Recognition of an acidic surface on a bacterial Smr domain protein

A protein surface rich in carboxylates is well served by water, and a binder has to repay the cost of displacing that water. The site considered here, on a bacterial Smr domain-containing protein, posed this problem with a helix that mixed acidic and nonpolar side chains, flanked by loops.

The target had the sequence: MKGASWESPEISPPSKILNIRKKRFEEAEDMLLNWLDDLDLHEIKKATVIHGKSGGVLREMTKKTLEKDKRVTDIKNHDEKGNASLGAMSFIMNSK

The starting design was an 86-residue minibinder: NEEENEEENEDGYVGATRATRAFLAWVITFVRAILAMPRITEEDIDRYEKIVEIQGRMYLGDGKPKKLRRAVSYMRHRLERKLAAQ

A model of the two together, with the target as the first chain:
């Protein structure tokens, strides 16, 4: 019943910036996949993943995950401010 | 009318915007609770989809089919990954 117990928990849209630096591969991959779904649900268009430069494992995972997701376009090696970056990728979510 | 324009392509009413946010909050909470379960089946996912569809029609009415489809897609995407990981 909407009137009796209808109060929803407070909802916050996801951050446009996801930081997966220093996460284990499996945790980072799970975080990224869940976050992409959250972005789509909330119709957020521009977003950035901070994956870091060390080792390249998280960078490669991020690249492959974004390239596989049909909602994602315009992948660039840019930080959240639009500057070229080796530790971040920016992209557009197509939430039409 | 001089009403403030909001995020609604829905029906242009503040009440509808609140209903949309309440529905999305409910979907996120619902999915989170299911993800906390030790296991689910494909049949469970089909049943949960039906529940989300019913709730979406109650919260949103018939005027926001895109938002309902997104919520269903969100749930299935998350739950199918859980199923695959079991």
């Amino acid at each position: 019943m909407k009137g009796a117990s209808w109060e929803s928990p407070e909802i916050s849209p996801p951050s446009k910036i996801l930081n997966i630096r220093k996460k284990r591969f499996e945790e980072a991959e799970d975080m990224l996949l869940n976050w992409l779904d959250d972005l789509d649900l909330h119709e957020i268009k521009k977003a950035t993943v901070i994956h870091g430069k060390s080792g390249g494992v998280l960078r490669e995972m991020t690249k492959k995950t974004l390239e596989k997701d049909k909602r994602v376009t315009d992948i660039k090696n840019h930080d959240e401010k639009g500057n070229a970056s080796l530790g971040a990728m920016s992209f557009i979510m197509n939430s039409k | 009318n001089e009403e403030e324009n909001e995020e609604e392509n829905e029906d242009g009413y503040v009440g509808a915007t609140r209903a949309t946010r309440a529905f999305l909050a409910w979907v996120i909470t619902f999915v989170r609770a299911i993800l906390a379960m030790p296991r689910i089946t494909e049949e469970d996912i089909d049943r949960y989809e039906k529940i989300v569809e019913i709730q979406g029609r109650m919260y949103l009415g018939d005027g926001k089919p895109k938002k309902l489809r997104r919520a269903v897609s969100y749930m299935r995407h998350r739950l199918e990954r859980k199923l695959a990981a079991q």

All structures and binding outcomes described here were computed, and none was measured.

At the start, the binder's first helix laid L24, A25 and I28 against a nonpolar patch formed by target I11 and L41. Its third helix presented K67, R70, Y74, H77, R78 and R81 to the target's largely acidic stretch from L33 to E43. Each variant was made by editing the parent, meaning the best binder up to that point, and was compared with it.

The first variant combined A16F, at a loop position with no lasting contact, and K67N, which removed a salt bridge from the third helix to target E43. Through these edits the predicted affinity rose, and the variant became the parent. F16 rested against target H42 and E43, N67 made no steady contact, and the binder shifted, bringing its R69 to the backbone of target K96. The aromatic packing may have outweighed the lost ion pair, though the edits were not tested apart.

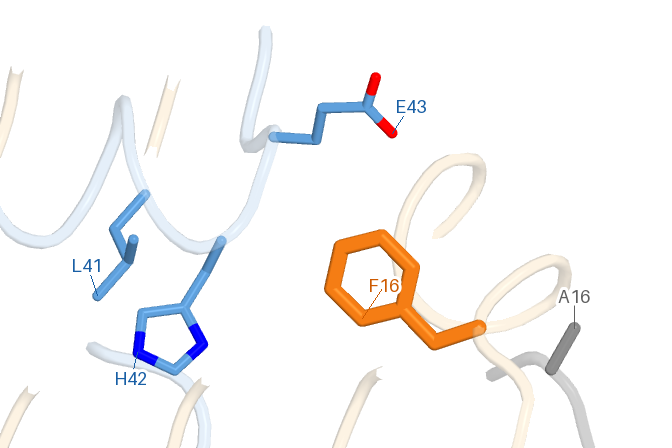
A16F beside target L41, H42 and E43, with the old side chain in gray, the new one in orange and target residues in blue. These views use one predicted model apiece and draw its polar contacts as dashes; a bond that most other predictions lack is treated as absent in the text.

Y13T shortened a loop tyrosine that touched target P13 and I44 and hydrogen-bonded to H42, while H77E replaced a hydrogen-bond partner of target D37. The modelled hold became far looser, and the parent was kept. Neither new residue engaged the target. The loss of the ring and repulsion between E77 and the target's aspartate were both plausible causes.

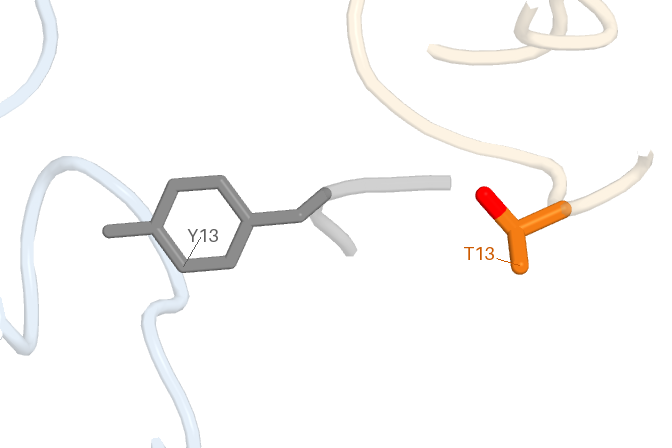
Y13T in the binder's loop, with no target residue near enough to draw.

Q55Y and M58L, at second-helix positions without steady contacts, came with R69D and R81S. Binder R69 had bonded to the target backbone, and R81 had touched target L33, hydrogen-bonded to N34 and paired with D37. After these edits, the expected affinity was far lower, and no reliable complex emerged. Removing two arginines and adding a carboxylate probably suited the acidic site poorly.

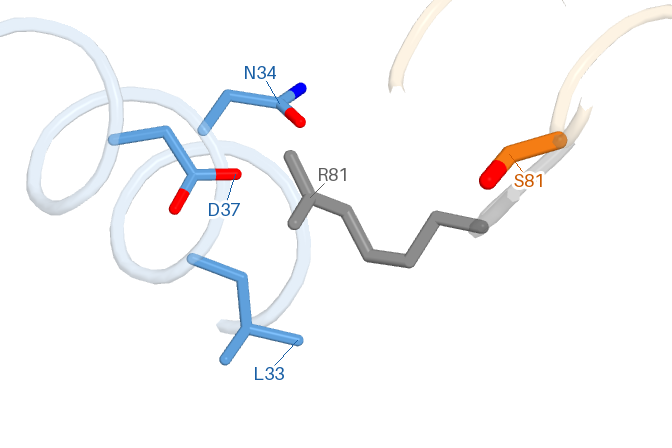
R81S with target L33, N34 and D37.

The next variant joined Y13V, L24D, S73R and R81M. Besides the contacts of Y13 and R81, these edits affected the packing of L24 against target I11 and L41 and a glancing contact of S73 with target D40. Predicted binding worsened greatly, and the binder could not be placed with confidence. An aspartate on a nonpolar patch was one likely cost among several.

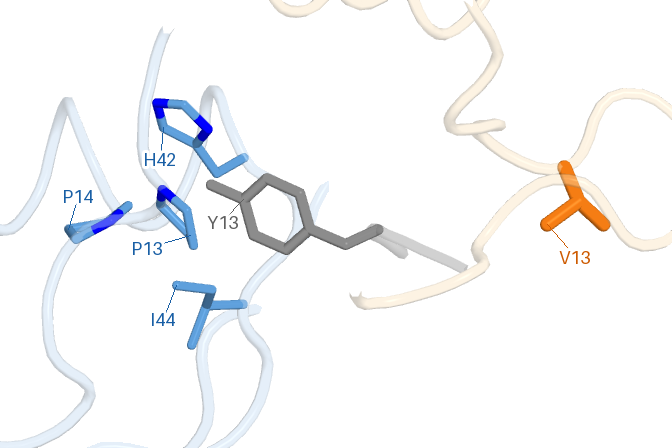
Y13V with target P13, P14, H42 and I44.

R70E, made alone, reversed the charge of a residue that lay against target D40, E43 and S95 and formed a salt bridge with E43. Following this edit, the binder was predicted to bind far more weakly, with no well-defined placement. The likely reason was that the glutamate faced target carboxylates, turning attraction into repulsion.

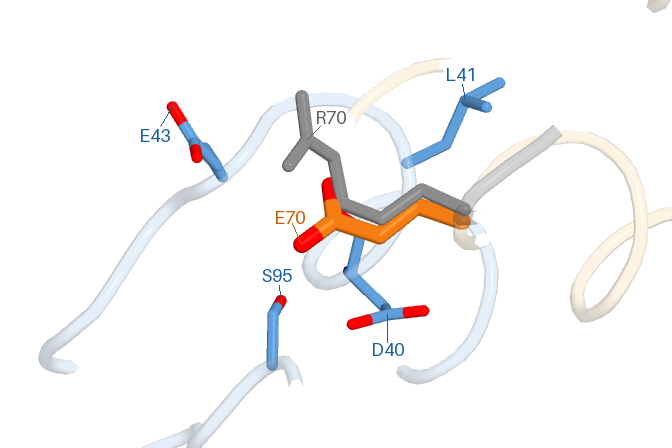
R70E with target D40, L41, E43 and S95.

H77R, also made alone, replaced the third-helix histidine that hydrogen-bonded to target D37. This edit raised the computed affinity and was carried forward. In a shifted complex, R77 formed salt bridges with target D37 and D69 and lay against target R71, while binder R69 lost its backbone bond. The longer, reliably charged side chain apparently gained enough from the acids to offset the like charge beside it.

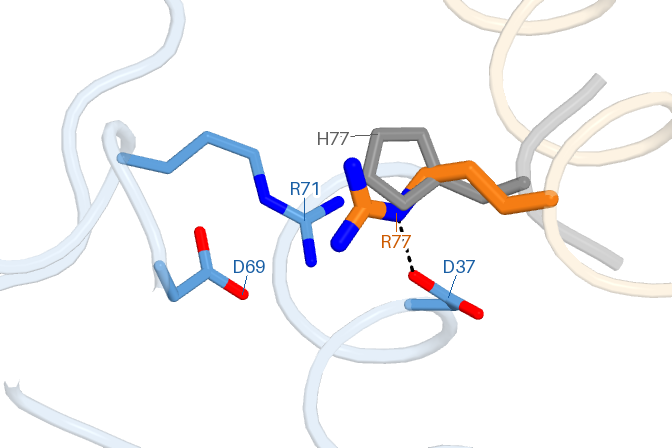
H77R with target D37, D69 and R71.

E10A and E42K changed glutamates in the binder's loop and second helix, neither in steady contact with the target. The effect was a far looser predicted hold, and both were set aside. The new residues stayed free, but the binder moved, parting its I28 from target I11 and its R77 from target R71. No contact at the edited sites explained this, and extra positive charge was evidently no general remedy.

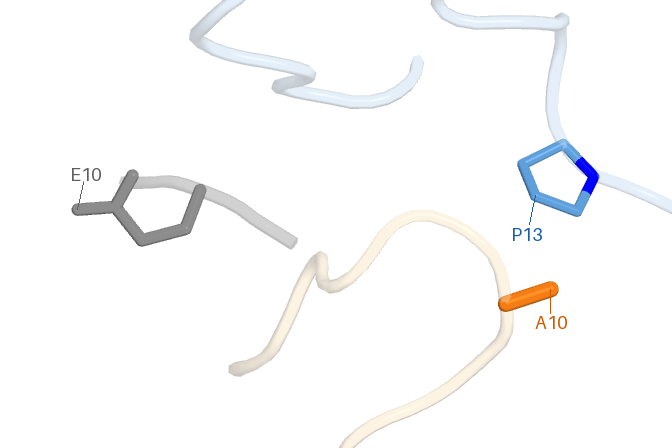
E10A with target P13.

Y13R replaced the tyrosine then resting on target P13 and H42, and A22R changed an unengaged first-helix position. After these edits, the predicted affinity was about the same, so the parent stood. R13 kept only the contact with target P13, R22 found no partner, and binder R21 gained a salt bridge to target E10. That pair may have compensated for the missing ring.

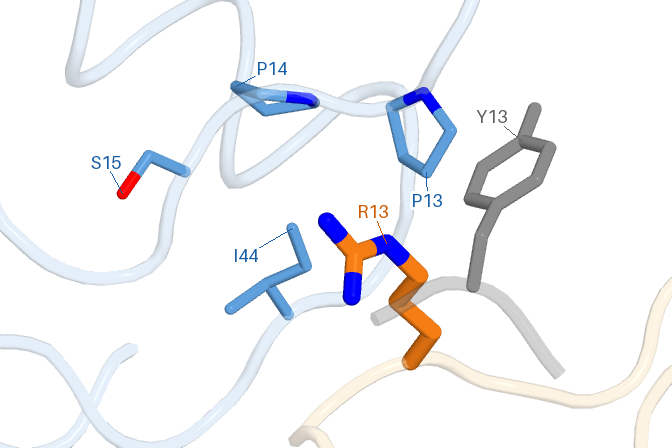
Y13R with target P13, P14, S15 and I44.

V27L lengthened a first-helix side chain that had no regular contact with the target. Modelled binding held roughly level, and the edit was not retained. L27 reached target L41, while the contact with target I11 passed from binder A25 to L24. The packing seemed to have been rearranged without net benefit.

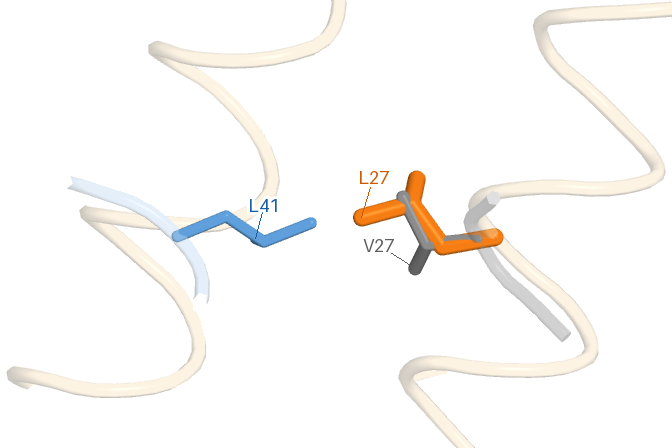
V27L with target L41.

M58E put a carboxylate in place of a second-helix methionine that made no steady target contact. Following it, the binder was expected to bind far more weakly. E58 found no partner either, and the shifted binder lost the packing of its R78 against target D37. The contacts explained little, although the charge may have disturbed the binder's own fold.

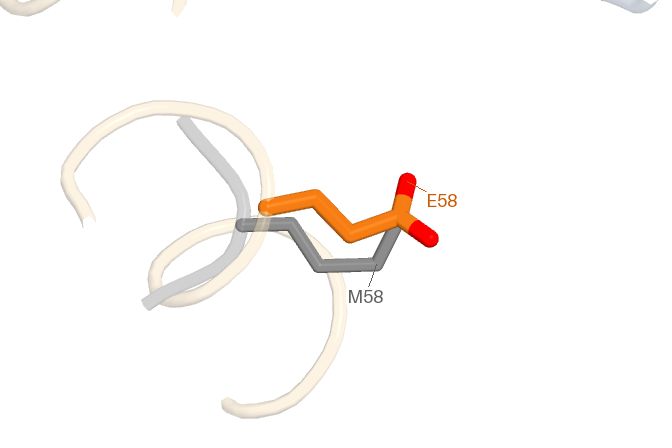
M58E in the binder's second helix, with no target residue near enough to draw.

E10A, A25L, E49Q and N67K were made together. Binder E10 and E49 had been unengaged, A25 had touched target P9 and I11, and N67 had only grazed target E43. Through this combination the predicted affinity rose, and all four edits entered the parent. K67 restored the salt bridge to target E43, binder R70 gained one to target D40, L25 rested on target P9, and A10 brushed target K45. Better charge matching was a reasonable explanation, but no single edit could be credited.

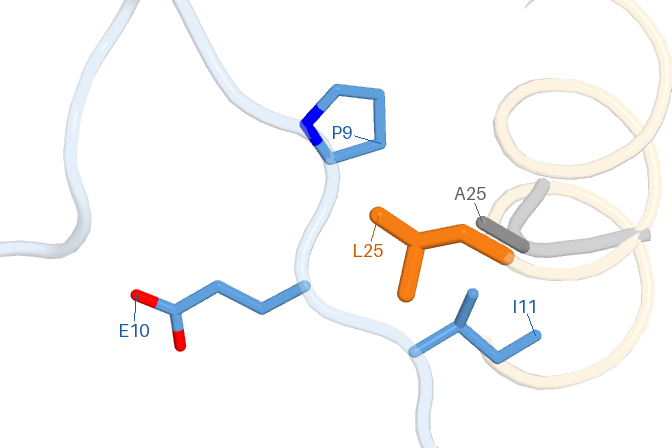
A25L with target P9, E10 and I11.

L24F enlarged the leucine on target I11 and L41, and R77Q neutralized the arginine that lay against target D37 and R71 and paired with D69. The computed hold was far looser, with no dependable complex to inspect. The ring may have fitted the patch badly, and glutamine could not have supplied the ion pair.

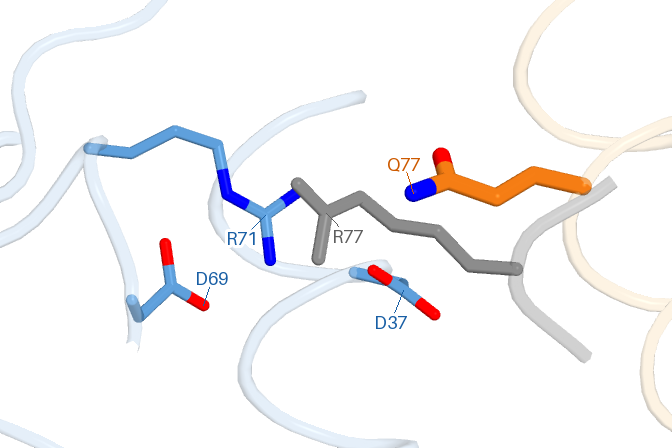
R77Q with target D37, D69 and R71.

D11G removed a loop side chain that skimmed target K16, and L25A reverted the leucine on target P9. After these edits, the modelled affinity was essentially unchanged, and the parent remained. G11 made only faint contacts, A25 settled on target I11, and binder Y74 gained packing against target D38. Position 25 appeared to accept either nonpolar residue, with a different partner for each.

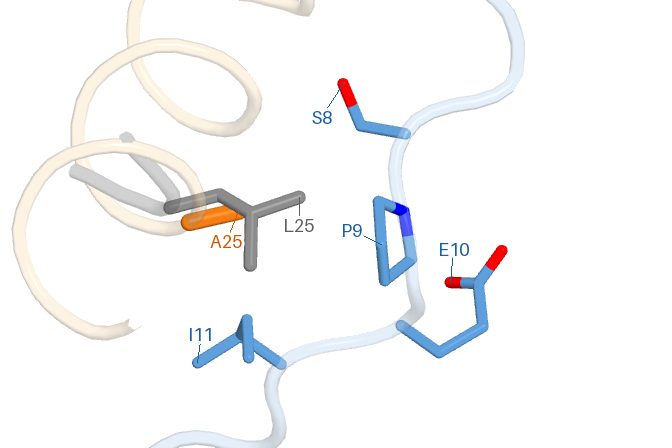
L25A with target S8, P9, E10 and I11.

Y13K, F16I, L24I and R70Q altered the loop rings covering target P13, H42, E43 and I44, the leucine on target I11 and L41, and the arginine bridging target D40 and E43. Predicted binding with this set worsened sharply. K13 and I16 lost touch with the target, I24 kept only target L41, and Q70 lay against target E43 without a salt bridge. Lost packing and lost charge pairing probably both contributed.

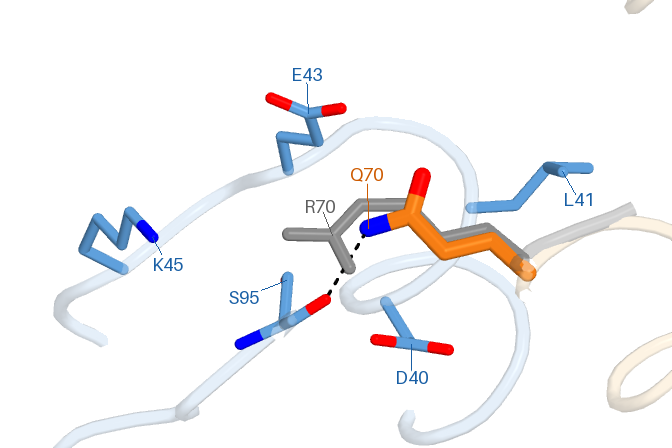
R70Q with target D40, L41, E43, K45 and S95.

R18N and A22I, at unengaged first-helix positions, accompanied L25H and R78L. Binder L25 had touched target P9, and R78 had lain along target N34 and D37, hydrogen-bonding to the former. Following these edits, the binder was predicted to bind much more weakly. H25 met target I11, which I22 also grazed, and L78 kept only the packing against target D37. Leucine's lack of a charge or hydrogen-bond donor may have mattered, despite a new bond from binder Y74 to target D38.

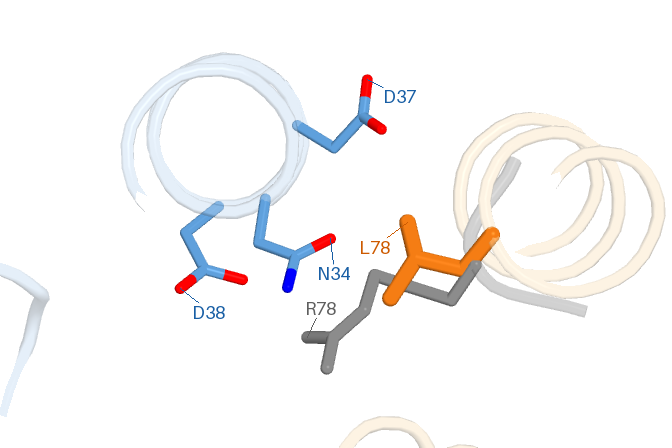
R78L with target N34, D37 and D38.

F16L, L24Y, I28M and Y74N changed the ring on target H42 and E43, the aliphatic pair on target I11 and L41, and the tyrosine on target D37 and L41. With the binder so modified, its computed affinity fell steeply. L16 hardly reached its partners, Y24 and M28 both left target I11, and N74 bonded to the backbone of target D37. Binder R77 lost its salt bridge and R78 its hydrogen bond, suggesting that altered packing had pulled the polar contacts out of register.

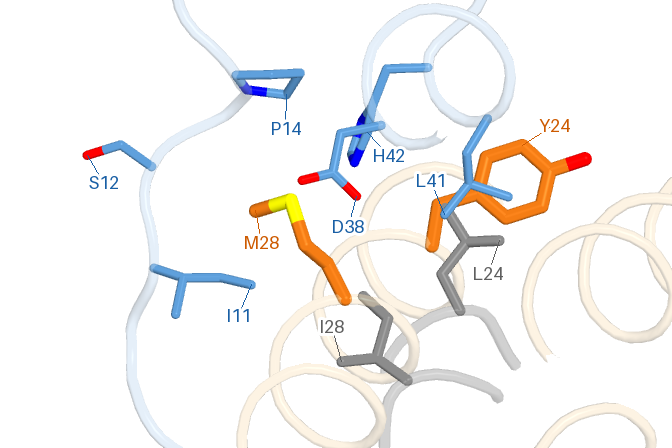
I28M and L24Y with target I11, S12, P14, D38, L41 and H42.

E8Y in the loop and R18K in the first helix replaced residues with no lasting target contact. The predicted hold became much looser. Y8 only brushed target P13 and K18 stayed free, yet binder R70 and R77 lost their salt bridges to target E43 and D69, respectively. How the edits caused these losses was unclear.

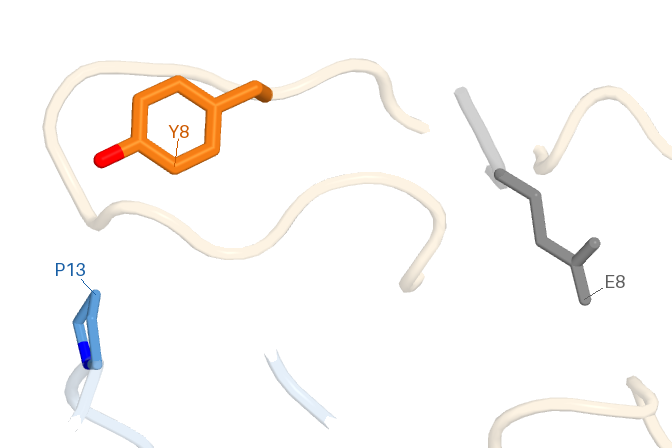
E8Y with target P13.

L25M, R70Y, R77W and R78H replaced the leucine on target P9 and the arginines that engaged target N34, D37, D40, E43 and D69. After these edits, the expected affinity was far lower, and no trustworthy arrangement was found. Aromatic side chains presumably could not stand in for positive charges among so many carboxylates.

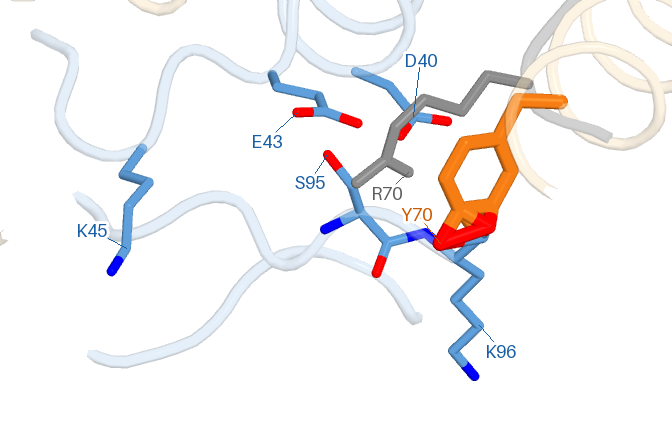
R70Y with target D40, E43, K45, S95 and K96.

The best design overall carried E10A, A16F, A25L, E49Q and H77R, with position 67 returned to lysine, and was predicted to bind far better than the start.

Its sequence was: NEEENEEENADGYVGFTRATRAFLLWVITFVRAILAMPRITEEDIDRYQKIVEIQGRMYLGDGKPKKLRRAVSYMRRRLERKLAAQ

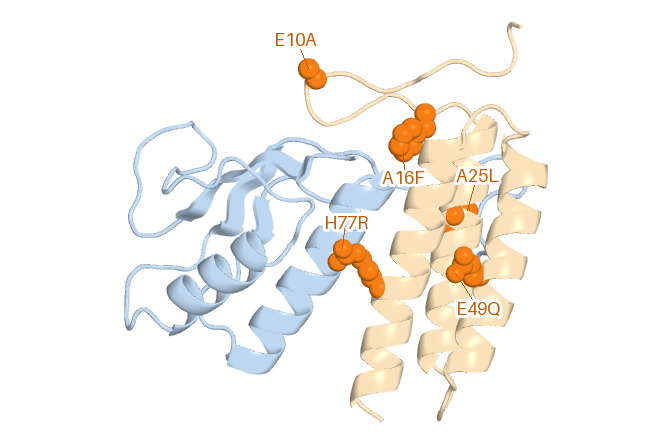
The whole final complex, with the target in pale blue, the binder in pale orange and the side chains that differ from the start as orange spheres.

The predictions favored a binder with long, positively charged side chains placed along the target's acids: R70 at target D40 and E43, R77 at target D37 and D69, and R78 and R81 at target N34 and D37. Single edits supported this most directly at positions 70 and 77, while K67 added a salt bridge that seemed less essential. Beside these charges, the favored binder set aliphatic L24 and I28 on target I11 and L41, aromatic Y74 on target D37 and L41, and the loop rings Y13 and F16 over target P13 and H42 to I44. There was some latitude at binder positions 13, 25 and 27.

The predictions disfavored carboxylates facing the acidic stretch, and combinations that removed the interface arginines or reshaped the aliphatic pair. They also argued for caution away from the interface, where a charge at binder position 58 was enough to weaken modelled binding greatly.